Biochemist: Which surface does this nanobody cover on its target, a DUF2442 domain-containing protein from Phaeodactylibacter sp.?

Target: MGIPLFLKIASIESIEGYTVRLKFNNGEVRAVDFQQFFSRERKYERTLLEDFEKFSQMEVVNGTLTWLCLGITIKDDQGREGFYAFNIDPRKLYDFGAPGEEVG

Starting nanobody: EVQLVESGGGLVQPGGSLRLSCTTSTSLSSLALVGWYRQAPGKQRELVASITSSGSTYYADSMKGRFTISRDNARNTVFLEMNNLTTEDTAVYYCNALGRRDRGYFLRYWGQGTQVTVSS

In silico complex, binder last:
């Protein structure tokens, strides 16, 4: 248990099919197999499992793994169109992932 | 407040090409995502292509190989090059951008649209 309270993803190290190596702000790299992490019962996760191009368009936004192509559109209290992008808590990715080496 | 201005639409014969431009009123580097949607009469608006601030691109399956999205940060402009056009590409094309507000939350901005008509 050495995970900081504000665990963040620093960078995406590699995307090899559905296995992604992520570097965290504690310096560790974790390999996450998204074929095991995602559930086909959840709409966005199924969409990403069925469309590798969308899956590979992942970005690190404010320390979270984010898919800007997926999300929920809402109107805010000023009538502006907001967008909540599908994103994953970095702690869930860290806890699920296996220790990995940097790709290199 | 981000303004998006499209240009480059028009009438073109089947098999032809067009290049759409979207100029942003703020720095492209401040926008998480800029892309193109289209809406044909009687159809729902659909994503065509998008490009992130890091330069990653995405294309809808039906556009792969025919359309190319690119960006010019110095001119705050995103381009959509459309080749081998068919009548099924006839639509209003809208520039779209996501401006970051918070973790996972963005404001979405739309241009007014530019008409592309593919007709012999």
């Amino acid at each position: 248990m050495g995970i900081p309270l504000f665990l963040k993803i620093a960078s995406i190290e590699s995307i090899e099919g559905y296995t992604v190596r992520l570097k965290f702000n504690n310096g560790e790299v974790r390999a996450v197999d998204f074929q095991q992490f995602f559930s086909r019962e959840r709409k966005y996760e199924r969409t990403l499992l069925e469309d590798f191009e969308k899956f590979s368009q992942m970005e690190v936004v404010n320390g979270t793994l984010t898919w800007l192509c997926l999300g929920i559109t809402i109107k805010d209290d000023q009538g502006r169109e907001g967008f909540y992008a599908f994103n994953i808590d970095p702690r869930k990715l860290y806890d699920f992932g296996a220790p990995g080496e940097e790709v290199g | 407040e981000v303004q998006l201005v499209e240009s480059g639409g028009g009438l073109v014969q089947p098999g032809g090409s067009l290049r759409l431009s979207c100029t942003t009123s703020t720095s492209l580097s401040s926008l998480a995502l800029v892309g193109w949607y289209r809406q044909a009469p009687g159809k729902q608006r659909e994503l065509v292509a998008s490009i992130t601030s890091s330069g990653s691109t995405y294309y809808a399956d039906s556009m792969k190989g025919r359309f190319t999205i690119s960006r010019d940060n110095a001119r705050n402009t995103v381009f959509l090059e459309m080749n081998n056009l068919t009548t099924e590409d006839t639509a209003v094309y809208y520039c779209n951008a996501l401006g970051r507000r918070d973790r996972g939350y963005f404001l979405r901005y739309w241009g007014q649209g530019t008409q592309v008509t593919v007709s012999s």

Structural biologist: Mostly strands and their neighbouring loops. The binder's CDR3 runs along target residues R80 to A85, while CDR2 sits by the target's Q57 and E59. Numbering is sequential along each chain. All structures and binding effects here are computed predictions, not measurements.

Biochemist: The starting nanobody is our reference until a mutant beats it. Before I order S54A/R108Y, does it hurt binding?

Structural biologist: Yes, predicted binding suffers badly, and no reliable pose emerges. In the reference, binder S54 hydrogen-bonds to target E59, and binder R108 forms a salt bridge with target E81. Neither replacement can keep its predecessor's interaction, but I can't divide the blame.

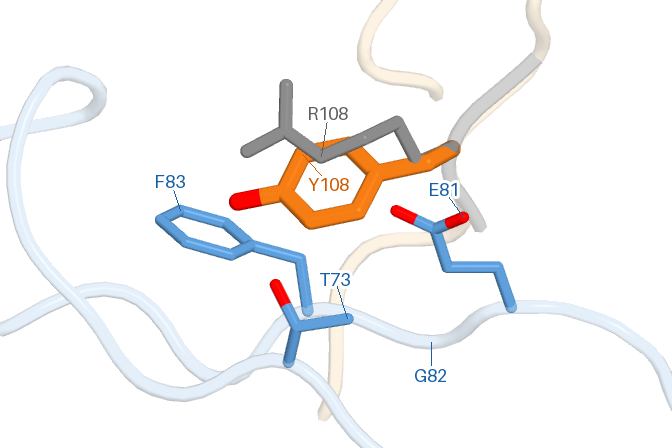
R108Y, laid onto the reference pose, near target T73, E81, G82 and F83, with the old side chain gray, the new one orange and target residues blue. Each close-up shows one of several predicted models, with close polar atoms joined by dashes; a bond that most other predictions lack is treated as absent in the text.

Biochemist: What does L98N do to affinity?

Structural biologist: It reduces predicted affinity. Leucine in CDR3 rests against target F83, whereas asparagine hardly reaches it. A polar amide is probably a poor partner for that ring, and new contacts elsewhere don't compensate.

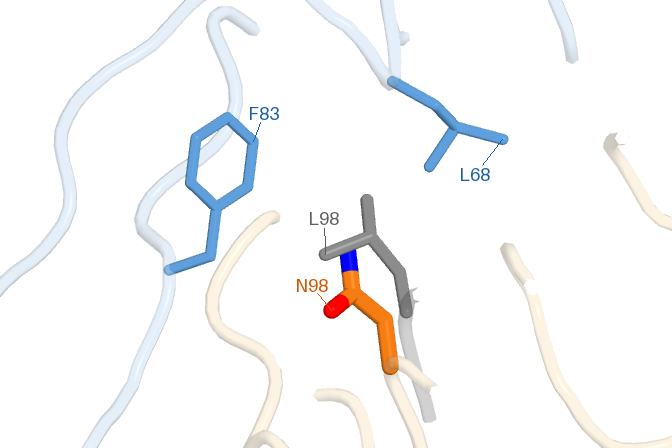
L98N with target L68 and F83.

Biochemist: I claim R108V binds better than the reference. Do you agree?

Structural biologist: I disagree; it's predicted to be about equal. Valine gives up the salt bridge to target E81 but keeps the backbone hydrogen bond, and adds contact with target G82 and F83. Packing may make up for the lost charge.

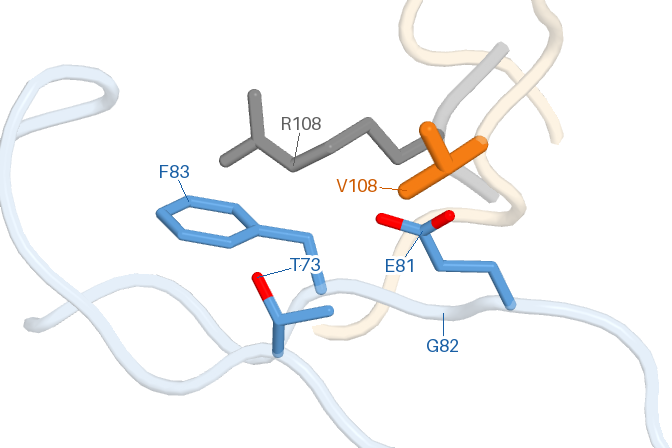
R108V with target T73, E81, G82 and F83.

Biochemist: Is R108M a weaker or stronger partner?

Structural biologist: Neither, in the prediction. Methionine also keeps that backbone bond and lies against target T73, E81, G82 and F83, while binder R45 picks up a salt bridge to E81. Position 108 apparently can manage without a charge.

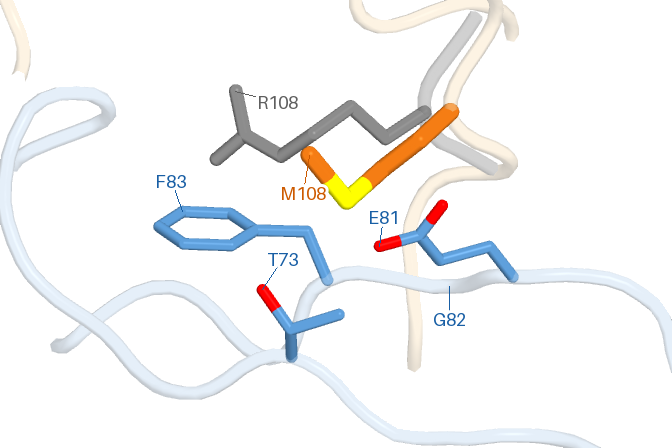
R108M with target T73, E81, G82 and F83.

Biochemist: Would ordering F106E cost me binding?

Structural biologist: Yes, a great deal is predicted, with no trustworthy pose left. Binder F106 nestles against target V61, L68 and A85, and its backbone pairs with target F83. Burying a carboxylate in that greasy patch would probably mean shedding water with nothing to balance the charge.

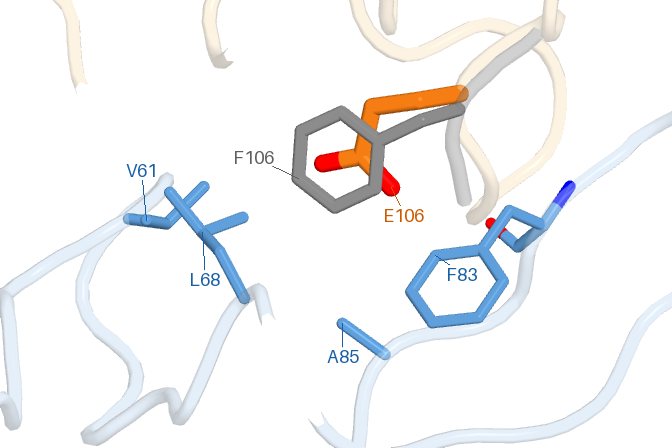
F106E with target V61, L68, F83 and A85.

Biochemist: How does L107I affect affinity?

Structural biologist: It leaves predicted affinity about the same. Both isomers lean on target R80, so this CDR3 position seems indifferent to where the side chain branches.

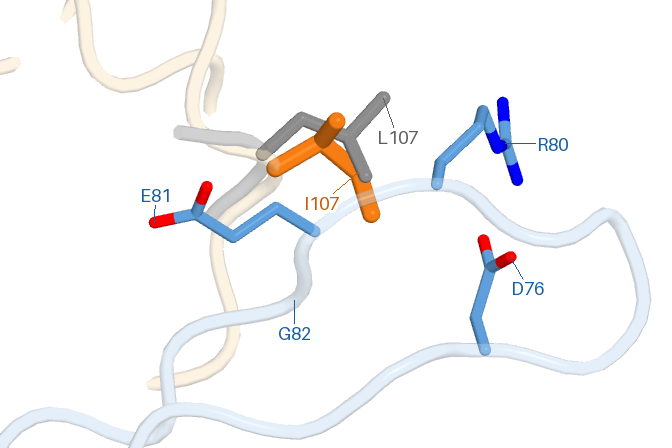
L107I with target D76, R80, E81 and G82.

Biochemist: Suppose I say G99A/R108K is the better binder.

Structural biologist: The prediction agrees, and it becomes the reference. Lysine keeps the salt bridge and backbone bond to target E81, adding a hydrogen bond to target T73 and contact with F83. Binder residue 99 has no consistent target contact before or after, though alanine could stiffen CDR3. Either mutation might be responsible.

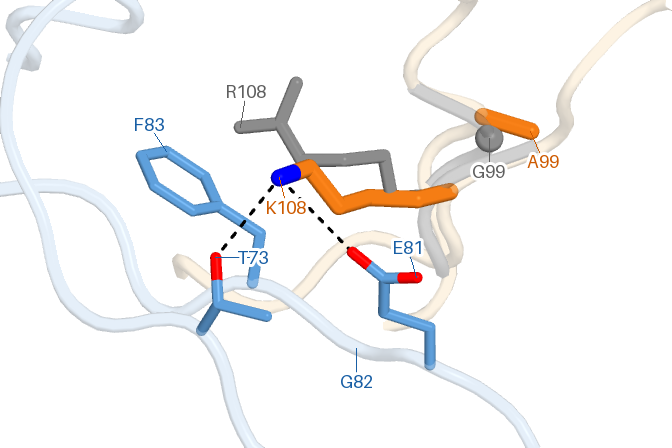
G99A/R108K with target T73, E81, G82 and F83.

Biochemist: Does Y105V make a stronger partner or a weaker one?

Structural biologist: Weaker, by prediction. Binder Y105 spans target I74, G82, F83 and Y84, but valine reaches only G82 and Y84. The binder also loses G104's backbone bond to target A85 and K108's salt bridge, so the smaller residue may leave the loop less well seated.

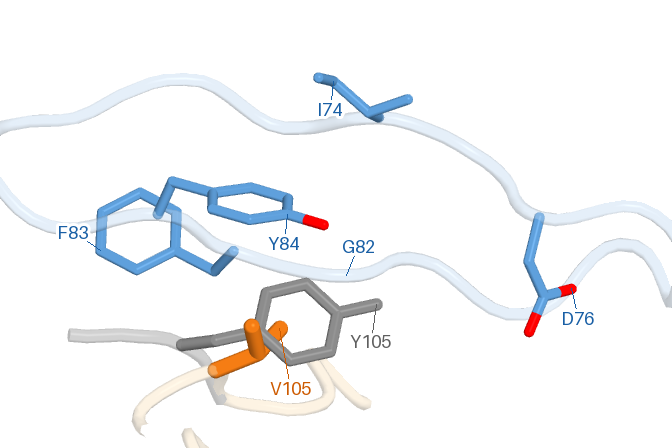
Y105V with target I74, D76, G82, F83 and Y84.

Biochemist: Before L98W/K108Y goes on the order sheet, does it harm binding?

Structural biologist: Yes, predicted binding falls sharply, and the pose becomes uncertain. Binder L98 and K108 both touch target F83, so larger rings might crowd it, and tyrosine can't form the salt bridge to target E81. Both mutants carrying Y108 fare badly, but each has a second mutation.

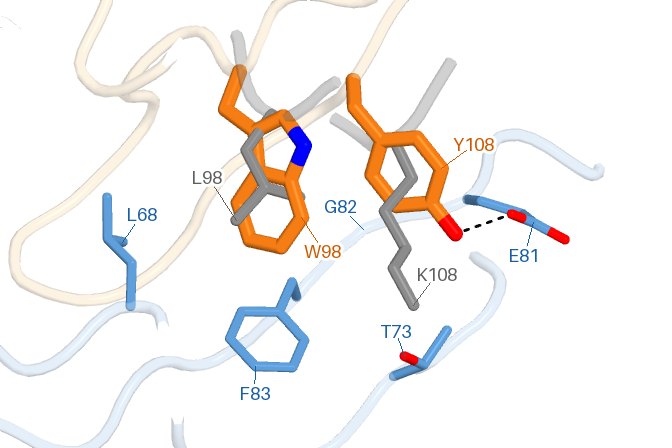
L98W/K108Y with target L68, T73, E81, G82 and F83.

Biochemist: What happens to affinity with Y59F/F106K?

Structural biologist: Predicted affinity drops steeply, again without a credible pose. Binder Y59 in CDR2 only grazes target E53, whereas F106 occupies the hydrophobic patch. Given F106E, I suspect the charge at 106, although this pair doesn't isolate it.

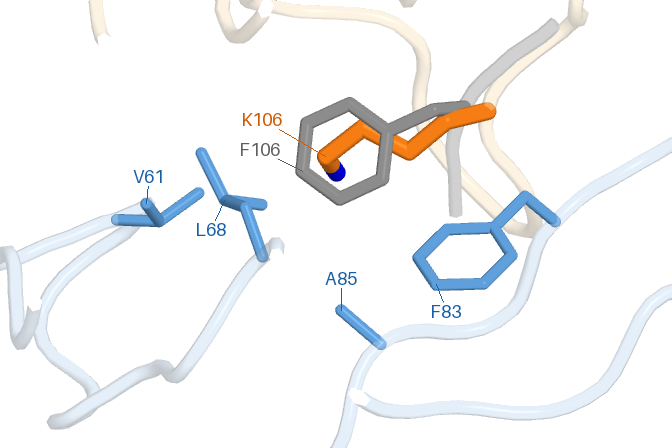
F106K with target V61, L68, F83 and A85.

Biochemist: My claim is that Y105F beats the reference. Agree or disagree?

Structural biologist: Disagree; it's predicted to bind worse. Phenylalanine touches the same target residues as tyrosine, I74, G82, F83 and Y84, so the contacts don't explain the loss. The hydroxyl seems to matter, since the ring alone falls short.

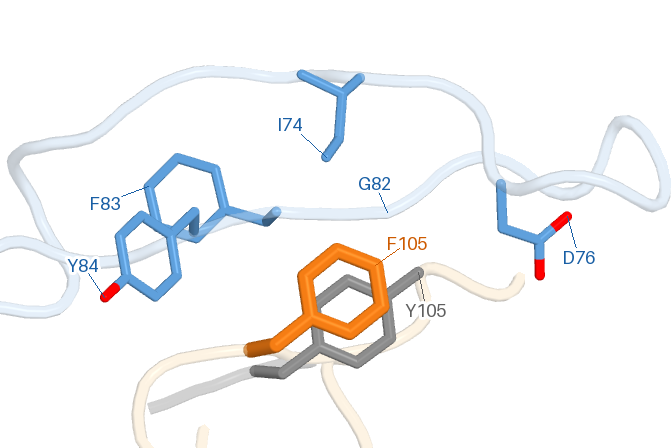
Y105F with target I74, D76, G82, F83 and Y84.

Biochemist: Is Y105F/K108A weaker or stronger than the reference?

Structural biologist: Much weaker in the model, and the pose moves. Binder F105 keeps the ring's contacts. Alanine retains the backbone bond and some packing with target E81, but loses the salt bridge, the bond to target T73 and the contact with F83. Y105F alone costs less, suggesting that trimming 108 this far adds a penalty.

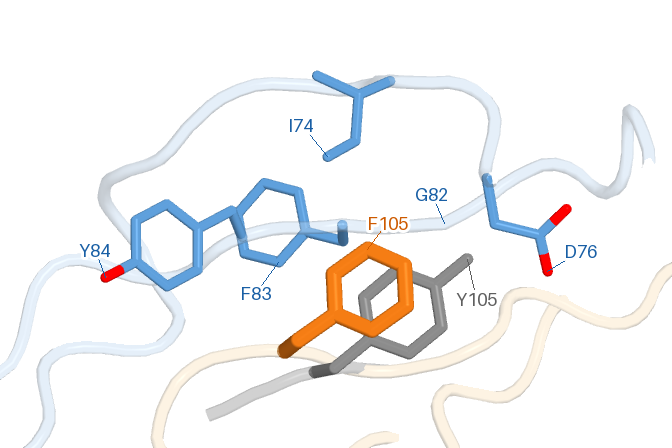
Y105F, from the double mutant, with target I74, D76, G82, F83 and Y84.

Biochemist: If I order F106Y, does binding suffer?

Structural biologist: No, it's predicted to be essentially neutral. Tyrosine keeps target L68, A85 and the backbone bond to F83, trading contact with V61 for packing against F83. The patch seems to tolerate a hydroxyl on an aromatic ring.

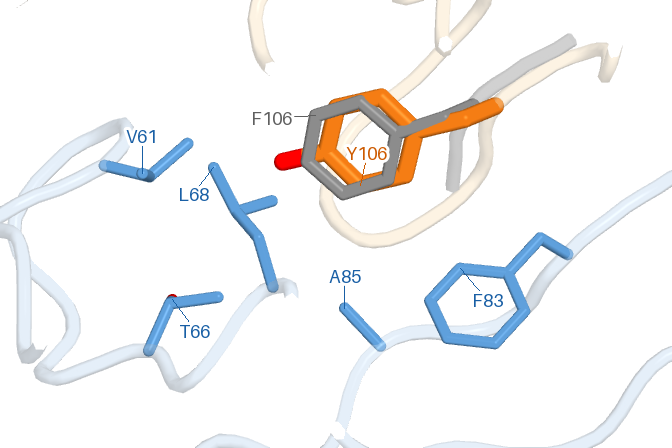
F106Y with target V61, T66, L68, F83 and A85.

Biochemist: What does S50T/F106M do to affinity?

Structural biologist: It lowers predicted affinity. Threonine in CDR2 gains a hydrogen bond to target Q57, where serine has no lasting contact. Methionine touches target L68 and F83 but loses V61 and A85, and the binder's G104 and Y105 lose contacts too. A flexible chain may brace the loop less well than a ring, though I can't separate the two mutations.

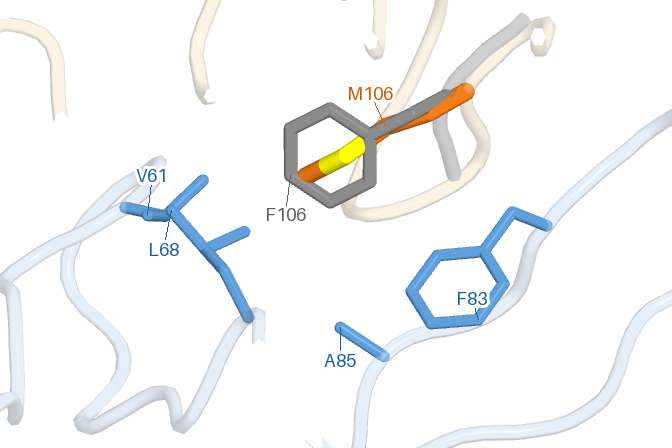
F106M with target V61, L68, F83 and A85.

Biochemist: I propose that S56R improves on the reference. Agreed?

Structural biologist: Agreed, it's predicted to bind better, and it's the new reference. The binder's serine in CDR2 just brushes target Q57. Arginine packs against Q57, bonds to it through its own backbone, hydrogen-bonds to the backbone of target M58 and forms a salt bridge with target E59. Its length and charge probably suit this polar, acidic edge.

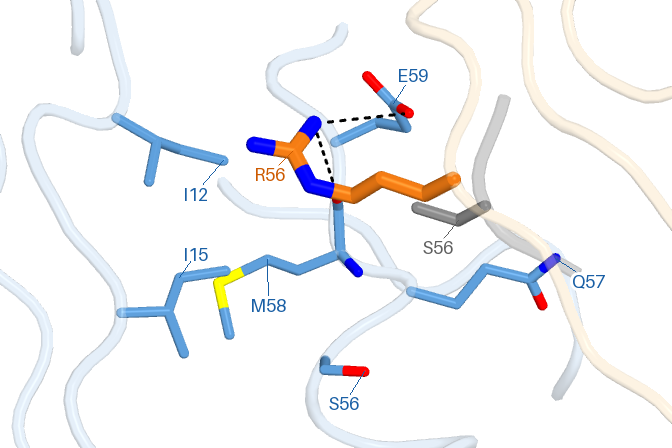
Binder S56R with target I12, I15, S56, Q57, M58 and E59.

Biochemist: Is R100P a weaker or stronger partner?

Structural biologist: Stronger, as modelled, so it's carried forward. Both arginine and proline touch target V61, but the surroundings adjust. Binder R103 gains a salt bridge with target D89, binder F106 reaches target T66, and binder R56 bonds to the backbone of target S56, while several contacts with target Q57 disappear. Proline restricts the backbone and may hold CDR3 in a favorable shape.

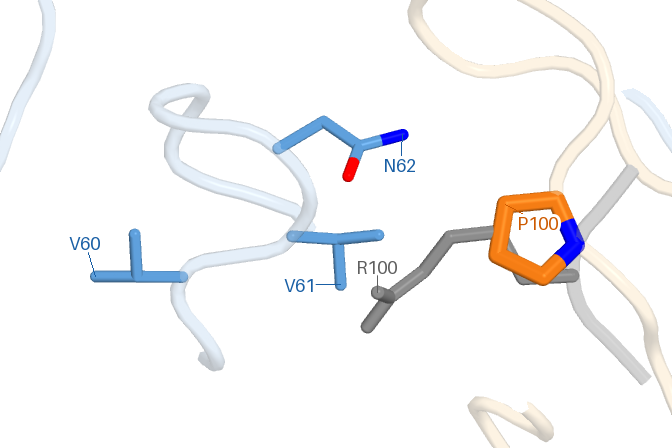
R100P with target V60, V61 and N62.

Biochemist: Which design comes out best overall?

Structural biologist: The one carrying S56R/G99A/R100P/R108K. It's predicted to bind far better than the starting nanobody, with a confidently modelled interface.

Final nanobody: EVQLVESGGGLVQPGGSLRLSCTTSTSLSSLALVGWYRQAPGKQRELVASITSSGRTYYADSMKGRFTISRDNARNTVFLEMNNLTTEDTAVYYCNALAPRDRGYFLKYWGQGTQVTVSS

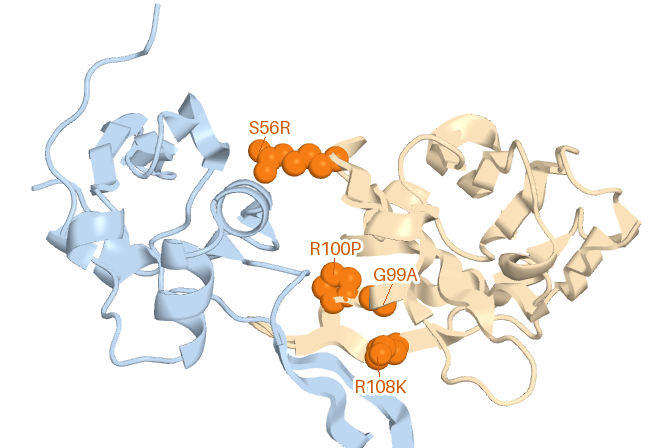
The final complex, with the target pale blue, the binder pale orange and side chains that differ from the start as orange spheres.

Biochemist: So what does this target want from a binder?

Structural biologist: The predictions favor a CDR3 whose backbone pairs with target E81, F83 and A85 through binder residues 108, 106 and 104. Along it, they favor tyrosine at 105, phenylalanine or tyrosine at 106 against the hydrophobic patch, and leucine at 98 beside target F83. Proline suits 100, and either leucine or isoleucine serves at 107. Lysine at 108, together with alanine at 99, does well, while valine and methionine roughly match arginine there.

In CDR2, they favor arginine at 56, joining binder T52 and S54 around target E59.

They argue against charge at 106, asparagine at 98, and valine or even phenylalanine at 105. Methionine at 106 and alanine or tyrosine at 108 also look risky, although those appear only alongside other mutations.